The target was tRNA (adenine(22)-N(1))-methyltransferase from Peptoniphilus: MIKLSKRLRAIVNFCDKNKIIADIGTDHGFVPNFLYEEDYNRKIIATDISLNSLNKAIEFSELRGNKGKIEHIVCNGLEKIPPVDQIIIAGMGGILISKILDRDFEKARQAEKLILQPMQQVDYLRKFLYDKGFKILDEKIVFEDNKFFHIIVANYKAIKEEYRDIDLKVSKLLRNRKDKDLIEFLKYLINYNIFIIENIEGSSTRSIYKKDKLREENIELKEILDEVQK

The starting binder was a nanobody, numbered sequentially along its chain: ELQLVESGGGLVQAGGSLTVSCAASGFTSRIDFNHWSRQAPGKERELVATIMPDFPPNYADTVKGRFTISRDNAKNTLYLQMNSLKPEDTAMYYCARMDVGDIDHFYWGQGTQVTVSG

Here is the predicted structure of the unmutated complex.
């Protein structure tokens, strides 16, 4: 059995059985091969913009005894993928993920499920999803390698939900569930802001303004933390 | 009992190198915020280096390129590698750890003295 990191395991756990699944930017090909071996009824497409990276994925498939079982496509984002049920885009920045979805919006909106894992700019990605009419169906926070990883599952609903700025930083869905990993993430954010306010100091007007914004954010974060711990 | 114990300080010649370490015991959280600070006589304590979730290590401008913070999770030990030491690096060096579950509270070690002579 292929051993996946906690981050990758959380991503594949959102994938359904007996589906056509595309892994965008597959890198070493761990996810496509795991998904196929978990359910041979899946049709797996693995893409990468780099032929060198995709060749590593092809070689890994051959090593696993999966030669010819995974369709490998060199392309930028969604350009050349066929119709699929579920799309994985992971290990990229939130702005890049948003651009990939926007450039091939028709493929993005037709997918039954988008499984997205931004490495940064998670707020930008949430804003994109809300503004473009996607509904966030599920989320998960994974702490691994001294980093918080955010996994967002969405599909297109053609309904633009209202949201507050803090909703872009802190999942509405996980707050409603009183998610334990979200509680730890909230405590981290509050402590991080306090540390910045107290220790990374300038006396400039811009520095004072930044500290005041962080204090305002912490008021909101503390209110959310209190609500989810009830 | 929660403890942070620094060690490895001492007297070193300018241009030399030294590693200080901080052993943590009694802490159970996997999510923490760690830093090294230093305090020279008659001066305020200043931040030297941080290691925290979601960010690369960060350093005070005065030590960038010379100091490296790292952590050994198996030993629950924080390190500060100090190269190209200068007399102005002379200070008591403290490790600090924030347990994520304990808002606005840092645990501090006793400190280890680093003295750099010319």
């Amino acid at each position: 059995m292929i051993k996946l990191s906690k981050r990758l395991r959380a991503i594949v756990n959102f994938c359904d059985k007996n589906k056509i699944i595309a892994d965008i930017g597959t890198d070493h090909g761990f996810v496509p091969n795991f998904l196929y071996e978990e359910d041979y009824n899946r049709k797996i497409i693995a893409t990468d913009i780099s032929l060198n990276s995709l060749n590593k994925a092809i070689e890994f498939s051959e090593l696993r005894g999966n030669k010819g079982k995974i369709e490998h496509i060199v392309c930028n984002g969604l350009e050349k993928i066929p119709p699929v049920d579920q799309i994985i885009i992971a290990g990229m920045g939130g702005i890049l993920i948003s651009k990939i979805l926007d450039r091939d919006f028709e493929k993005a909106r037709q997918a039954e499920k988008l499984i997205l894992q931004p490495m940064q700019q998670v707020d930008y990605l949430r804003k994109f999803l809300y503004d473009k009419g996607f509904k966030i169906l599920d989320e998960k926070i994974v702490f691994e390698d001294n980093k918080f990883f955010h996994i967002i599952v969405a599909n297109y609903k053609a309904i633009k939900e209202e949201y507050r700025d803090i909703d872009l930083k802190v999942s509405k869905l996980l707050r409603n569930r009183k998610d334990k990993d979200l509680i730890e993430f909230l405590k981290y954010l509050i402590n991080y802001n306090i540390f910045i306010i107290e220790n990374i100091e300038g006396s400039s007007t811009r520095s004072i303004y930044k500290k005041d914004k962080l204090r305002e954010e912490n008021i909101e974060l503390k209110e959310i933390l209190d609500e989810v711990q009830k | 009992e929660l403890q942070l114990v620094e060690s490895g300080g001492g007297l070193v010649q300018a241009g030399g190198s030294l590693t200080v370490s901080c052993a943590a015991s009694g802490f159970t959280s996997r999510i923490d915020f760690n830093h090294w600070s230093r305090q020279a006589p008659g001066k305020e304590r200043e931040l030297v280096a941080t290691i925290m979730p979601d960010f690369p290590p960060n350093y005070a401008d005065t030590v960038k390129g010379r100091f490296t913070i790292s952590r050994d999770n198996a030993k629950n030990t924080l390190y500060l590698q100090m190269n190209s030491l200068k007399p102005e690096d002379t200070a008591m060096y403290y490790c600090a750890r924030m347990d994520v579950g304990d808002i606005d509270h840092f645990y501090w070690g006793q400190g280890t003295q680093v003295t750099v002579s010319g």

All structures and effects on binding were computed rather than measured.

Trial 1 made the swap D54R in CDR2. The binder's D54 had a backbone hydrogen bond with target N146, and its side chain bonded to the backbone of target F148. The predicted effect was much weaker binding than the start. The variant could not be placed reliably, perhaps because arginine cannot accept a hydrogen bond as aspartate does.

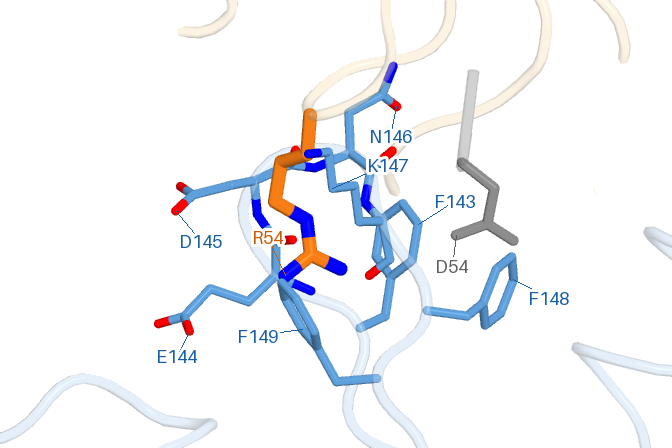
D54R is overlaid on the earlier pose, old side chain gray and new orange, with target F143 through F149 in blue. These views use one predicted model apiece and draw its polar contacts as dashes; some don't hold up in repeat predictions, and the text doesn't count them.

Trial 2 tried M52I+P53F in CDR2. The binder's M52 touched target Y192, while P53 nestled among target F143, N146, F148 and Y188. Predicted affinity was far lower than for the current lead, still the starting design. No dependable complex emerged. Phenylalanine may have crowded the proline's niche, though this trial did not separate the swaps.

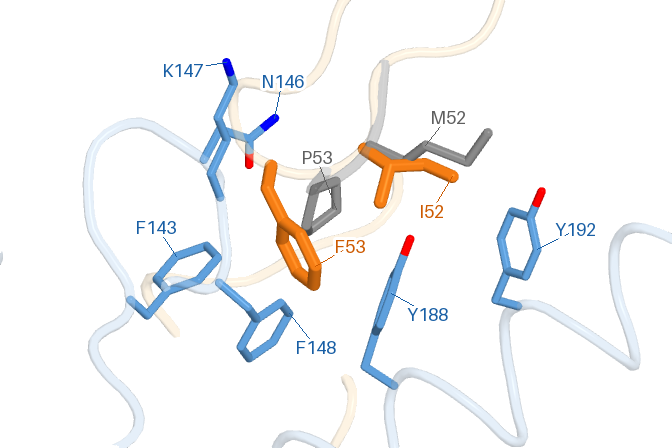
M52I+P53F is overlaid on the earlier pose near target F143, F148, Y188 and Y192.

Trial 3 made I103N in CDR3, where isoleucine lay against target K187 and I190. The computed verdict was strongly detrimental. The binding geometry was uncertain, but a polar amide plausibly made a poor partner for the hydrocarbon parts of those side chains.

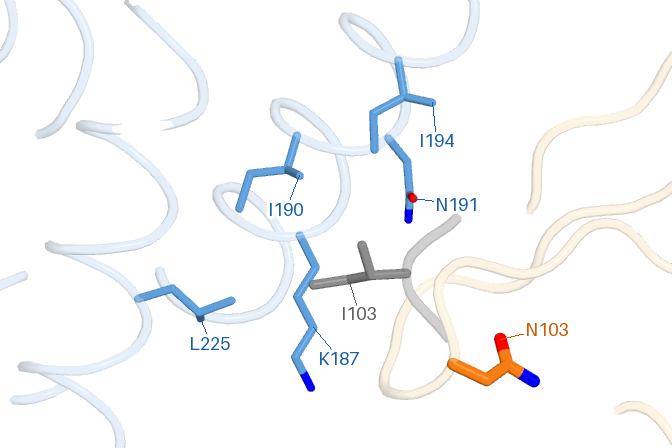
I103N is overlaid on the earlier pose near target K187, I190 and N191.

Trial 4, D54K, replaced the aspartate bonded to target N146 and F148 with lysine. After this swap, the binder was predicted to bind far more loosely. Its placement was unresolved. Like arginine, lysine offered no side-chain acceptor for the target's backbone, a probable shared cause.

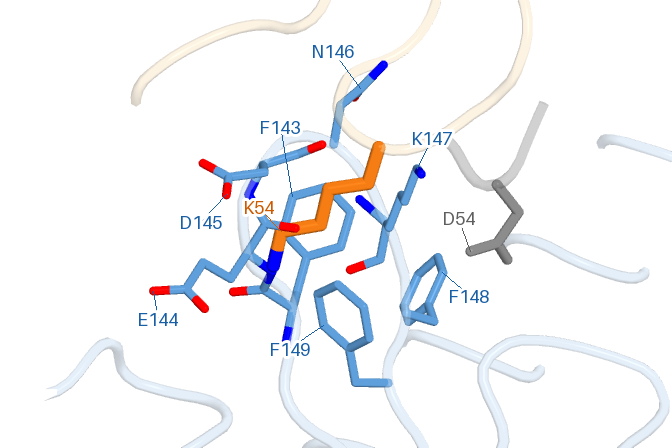
D54K is overlaid on the earlier pose near target N146, K147 and F148.

Trial 5, D54I, put a branched hydrocarbon at the same site beside target N146 and F148. With it included, the binder was expected to fall far short of the current lead. Again there was no trustworthy structure. Since isoleucine is neutral, losing the aspartate seemed a better explanation than gaining positive charge.

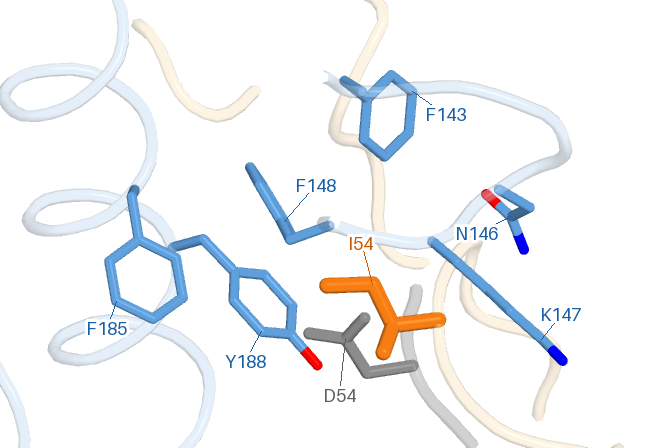
D54I is overlaid on the earlier pose near target N146, F148 and Y188.

Trial 6 combined F33D+F55R. The binder's F33, in CDR1, touched target Y192 and F195, and F55, in CDR2, also met Y192. The modelled effect was a large loss of binding strength. New contacts could not be assigned. A carboxylate facing aromatic rings may have been costly, but neither swap was isolated.

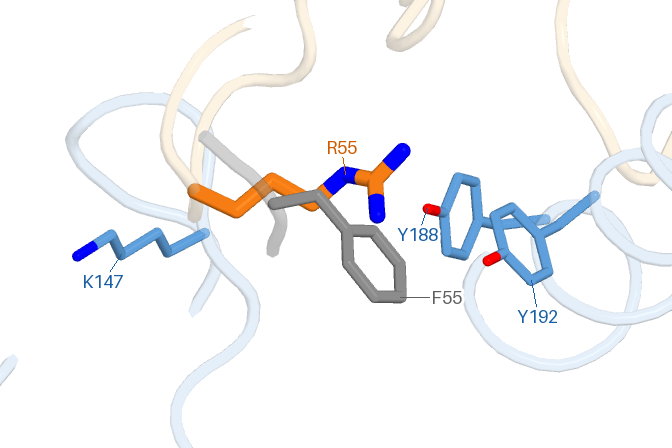
F55R is overlaid on the earlier pose near target K147, Y188 and Y192.

Trial 7, P53A, shrank the residue seated among target F143, N146, F148 and Y188. The variant's modelled affinity was far below the current lead's, and its orientation was uncertain. Proline both fills space and restricts the backbone, and alanine probably did too little of either.

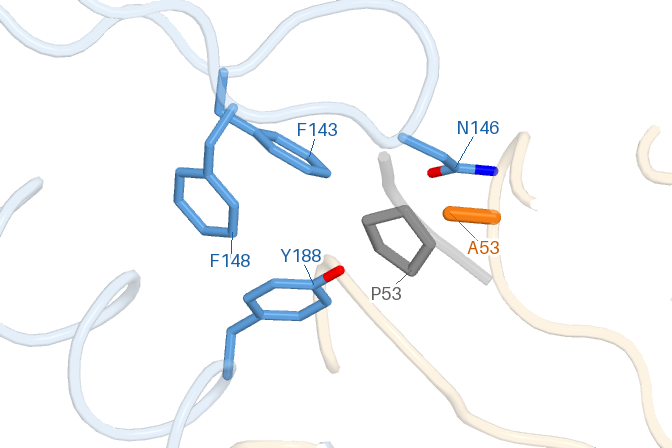
P53A is shown with target F143, N146, F148 and Y188.

Trial 8 made D104G in CDR3. The aspartate touched target I194, bonded through its backbone to target N191, and sat near the like charge of target E198. The swap was predicted to be beneficial, and the variant became the current lead. G104 kept the backbone bond, and the binder's F33 gained contact with target Y188. Relief of charge repulsion may have outweighed the lost contact with I194.

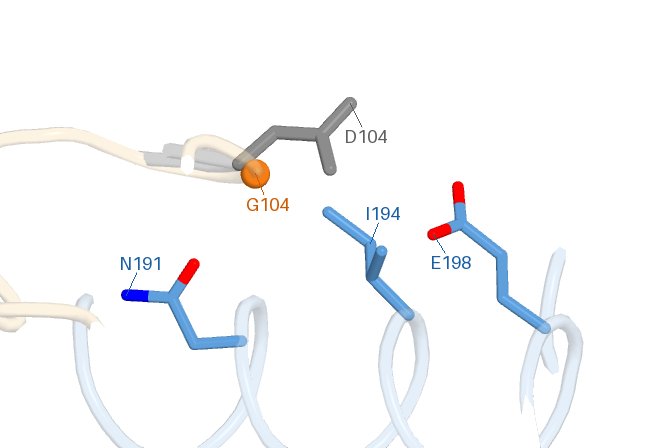
D104G is shown with target N191, I194 and E198.

Trial 9 added P53Y to the D104G design, replacing the proline that touched target F143, N146 and F148 and made a backbone bond to target Y188. After the swap, binding was expected to be much looser. Y53 touched N146 and Y188 and bonded to the N146 backbone, but the binder's D54 lost both its hydrogen bonds. The larger ring appeared to have dislodged its neighbour.

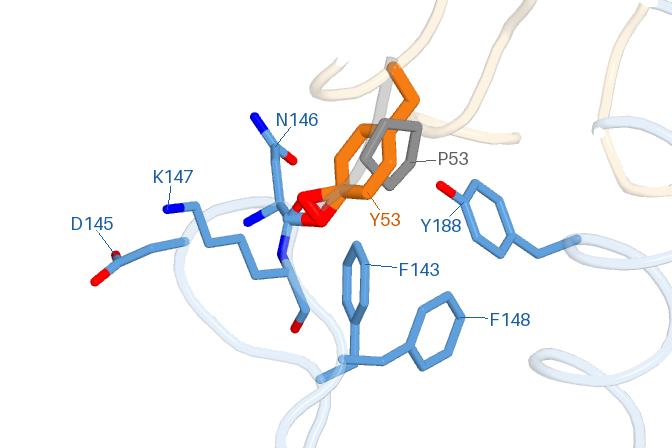
P53Y is shown with target F143, N146, F148 and Y188.

Trial 10 tried M52I+P53Y. The binder's M52 now touched target Y192 and F195, and P53 held its niche by target F148 and Y188. Carrying this pair, the binder was expected to trail the current lead by a wide margin. No reliable arrangement was found. P53Y alone had done comparable harm, so little could be inferred about M52I.

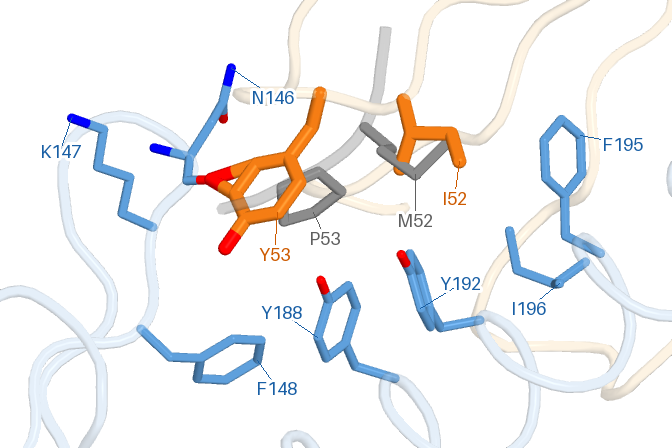
M52I+P53Y is shown with target N146, F148, Y188, Y192 and F195.

Trial 11 combined F55R+G101D. The binder's F55 rested on target Y192, while G101, in CDR3, only grazed target K187. The predicted effect was much stronger binding, and both swaps joined D104G in the current lead. R55 stayed against Y192 and added a hydrogen bond to it, while D101 formed a salt bridge with K187. Elsewhere, binder R30 gained salt bridges to target D181 and E184, and binder D32 a backbone bond to target N146, although binder F33 lost touch with target N191. Better pairing of charged and polar groups along the helix probably helped, but the credit could not be divided between the swaps.

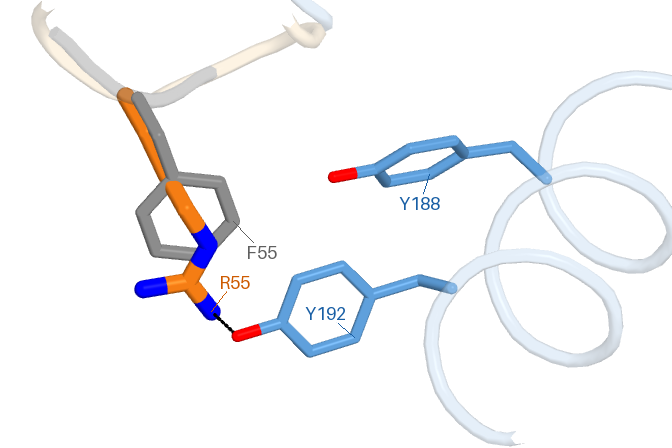
F55R is shown with target Y188 and Y192.

Trial 12 made M52P+R55E. Both old residues leaned on target Y192, and R55 also hydrogen-bonded to it. Predicted affinity was lower than the current lead's. P52 still touched Y192, while E55 kept a hydrogen bond without the close packing. Binder F33 and P53 lost contact with target Y188 and F148 respectively, and binder D54 lost its backbone bond to target N146. A second proline may have distorted CDR2, or glutamate may have covered the tyrosine less well.

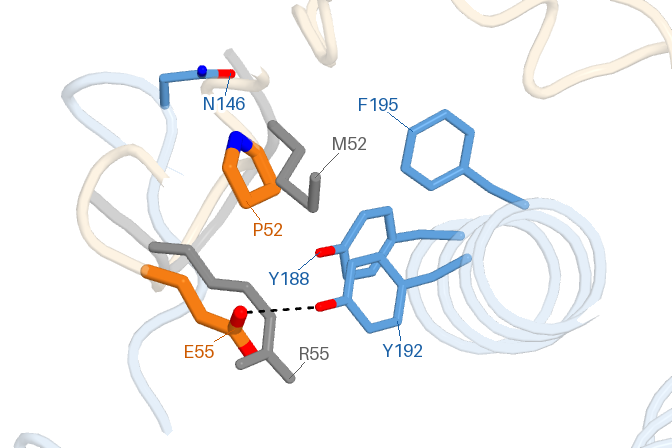
M52P+R55E is shown with target N146, Y188, Y192 and F195.

Trial 13 made F106T in CDR3, where the ring met target F195. The computed verdict was little change, and the current lead kept F106. T106 had no persistent target contact. Binder F33 regained target N191, while a few contacts disappeared, including the bridge from binder R30 to target D181. The ring seemed dispensable, though the contacts did not explain why these losses cost so little.

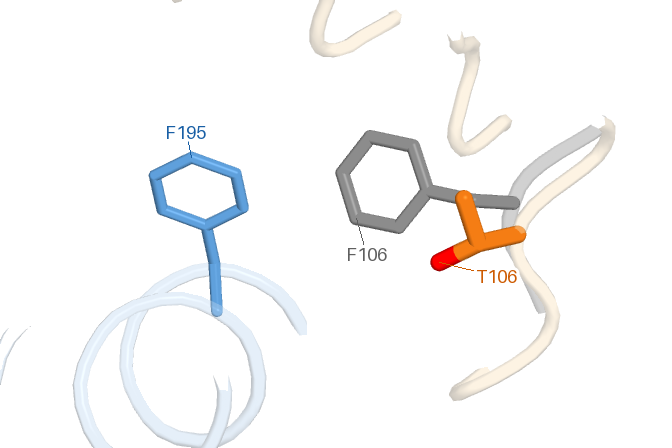
F106T is shown with target F195.

Trial 14, F33E, changed the ring lying against target Y188, Y192 and F195. After this swap, the binder was expected to hold on far more weakly. No credible complex was obtained. As with the pair containing F33D, the probable difficulty was burying an acid among aromatic rings, where it would shed water without gaining a countercharge.

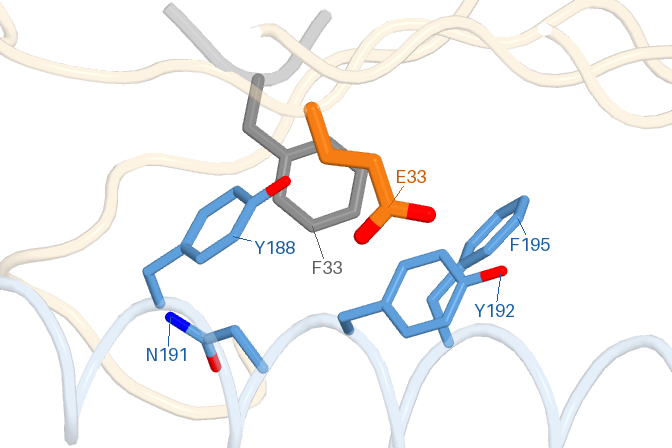
F33E is shown with target Y188, N191, Y192 and F195.

Trial 15, D54V, replaced the aspartate that bonded to target N146 and F148 and now also rested against F148. With valine there, the binder was predicted to underperform the current lead badly. V54 kept the backbone bond to N146 but lost the bond to F148. Binder P53 also lost F148, while framework L47 reached target N199. This supported the inference that the aspartate's side-chain bond anchored the loop.

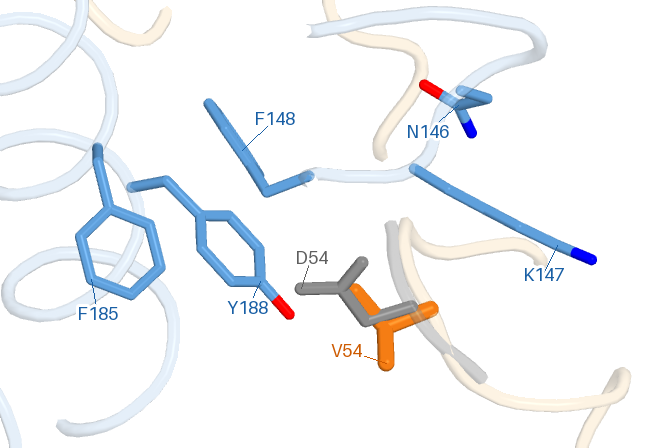
D54V is shown with target N146, K147, F148 and Y188.

Trial 16 made M52I alone, at a methionine that by now touched only target Y192. The computed effect was stronger binding, and the swap entered the current lead. I52 reached both Y192 and target F195. Binder F33, P53 and D54 gained contacts with target N191, F143 and Y188 respectively, and binder R30 no longer sat near the like charge of target K6. Binder D32 lost its bond to target N146, and binder H35 its packing against F195. The branched side chain may have fitted the aromatic surface more snugly, which suggested that the swaps at P53 had caused the losses in trials 2 and 10.

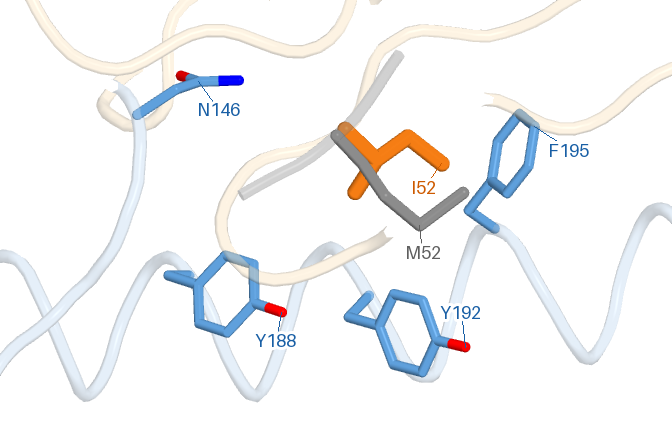
M52I is shown with target N146, Y188, Y192 and F195.

Trial 17 tried I31R+H35V in CDR1. The binder's I31 lay against target F143, F148 and E184, while H35 just brushed target F195. Computed affinity was far lower than the current lead's, and the variant had no well-defined placement. Forcing a long, charged side chain against the phenylalanines was a plausible cause, though H35V could have contributed.

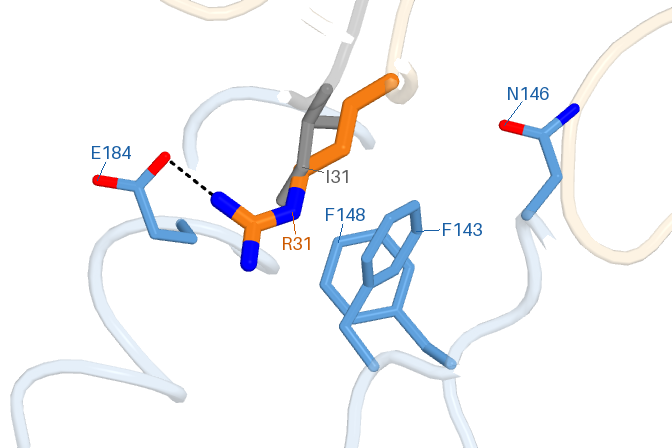
I31R is shown with target F143, N146, F148 and E184.

The best design overall carried M52I+F55R+G101D+D104G and was predicted to bind far better than the start: ELQLVESGGGLVQAGGSLTVSCAASGFTSRIDFNHWSRQAPGKERELVATIIPDRPPNYADTVKGRFTISRDNAKNTLYLQMNSLKPEDTAMYYCARMDVDDIGHFYWGQGTQVTVSG

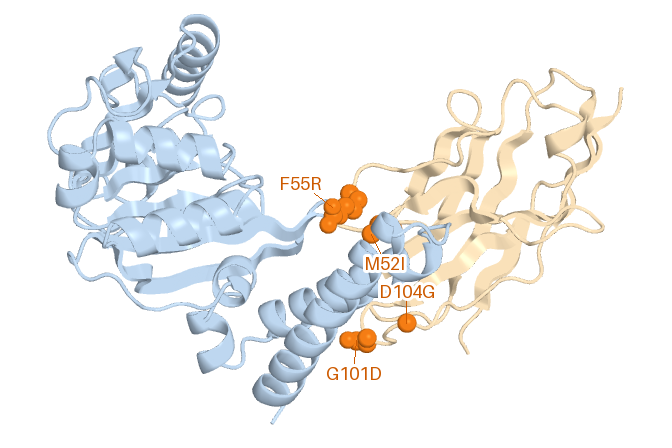
The whole final complex is shown with the target pale blue, the binder pale orange and side chains that differ from the start as orange spheres.

The predictions favored a binder that covered the target's aromatic surface with closely fitting nonpolar side chains. Binder I31 and P53 lay by the strand region around target F143 and F148, while F33 and I52 met the helical face bearing target Y188, Y192 and F195. Binder position 53 favored proline over both smaller and larger residues, and position 54 favored aspartate, a short acceptor for the target's backbone. Position 103 did better with isoleucine than with asparagine, whereas 106 tolerated threonine.

Around this core, the predictions favored arginine at binder position 55, beside the target's tyrosines, together with aspartate at 101, facing target K187. They also favored glycine at 104, which kept the backbone bond to target N191. They disfavored an acid at binder position 33 or near target E198, bulky rings at 53, and every tested replacement of D54.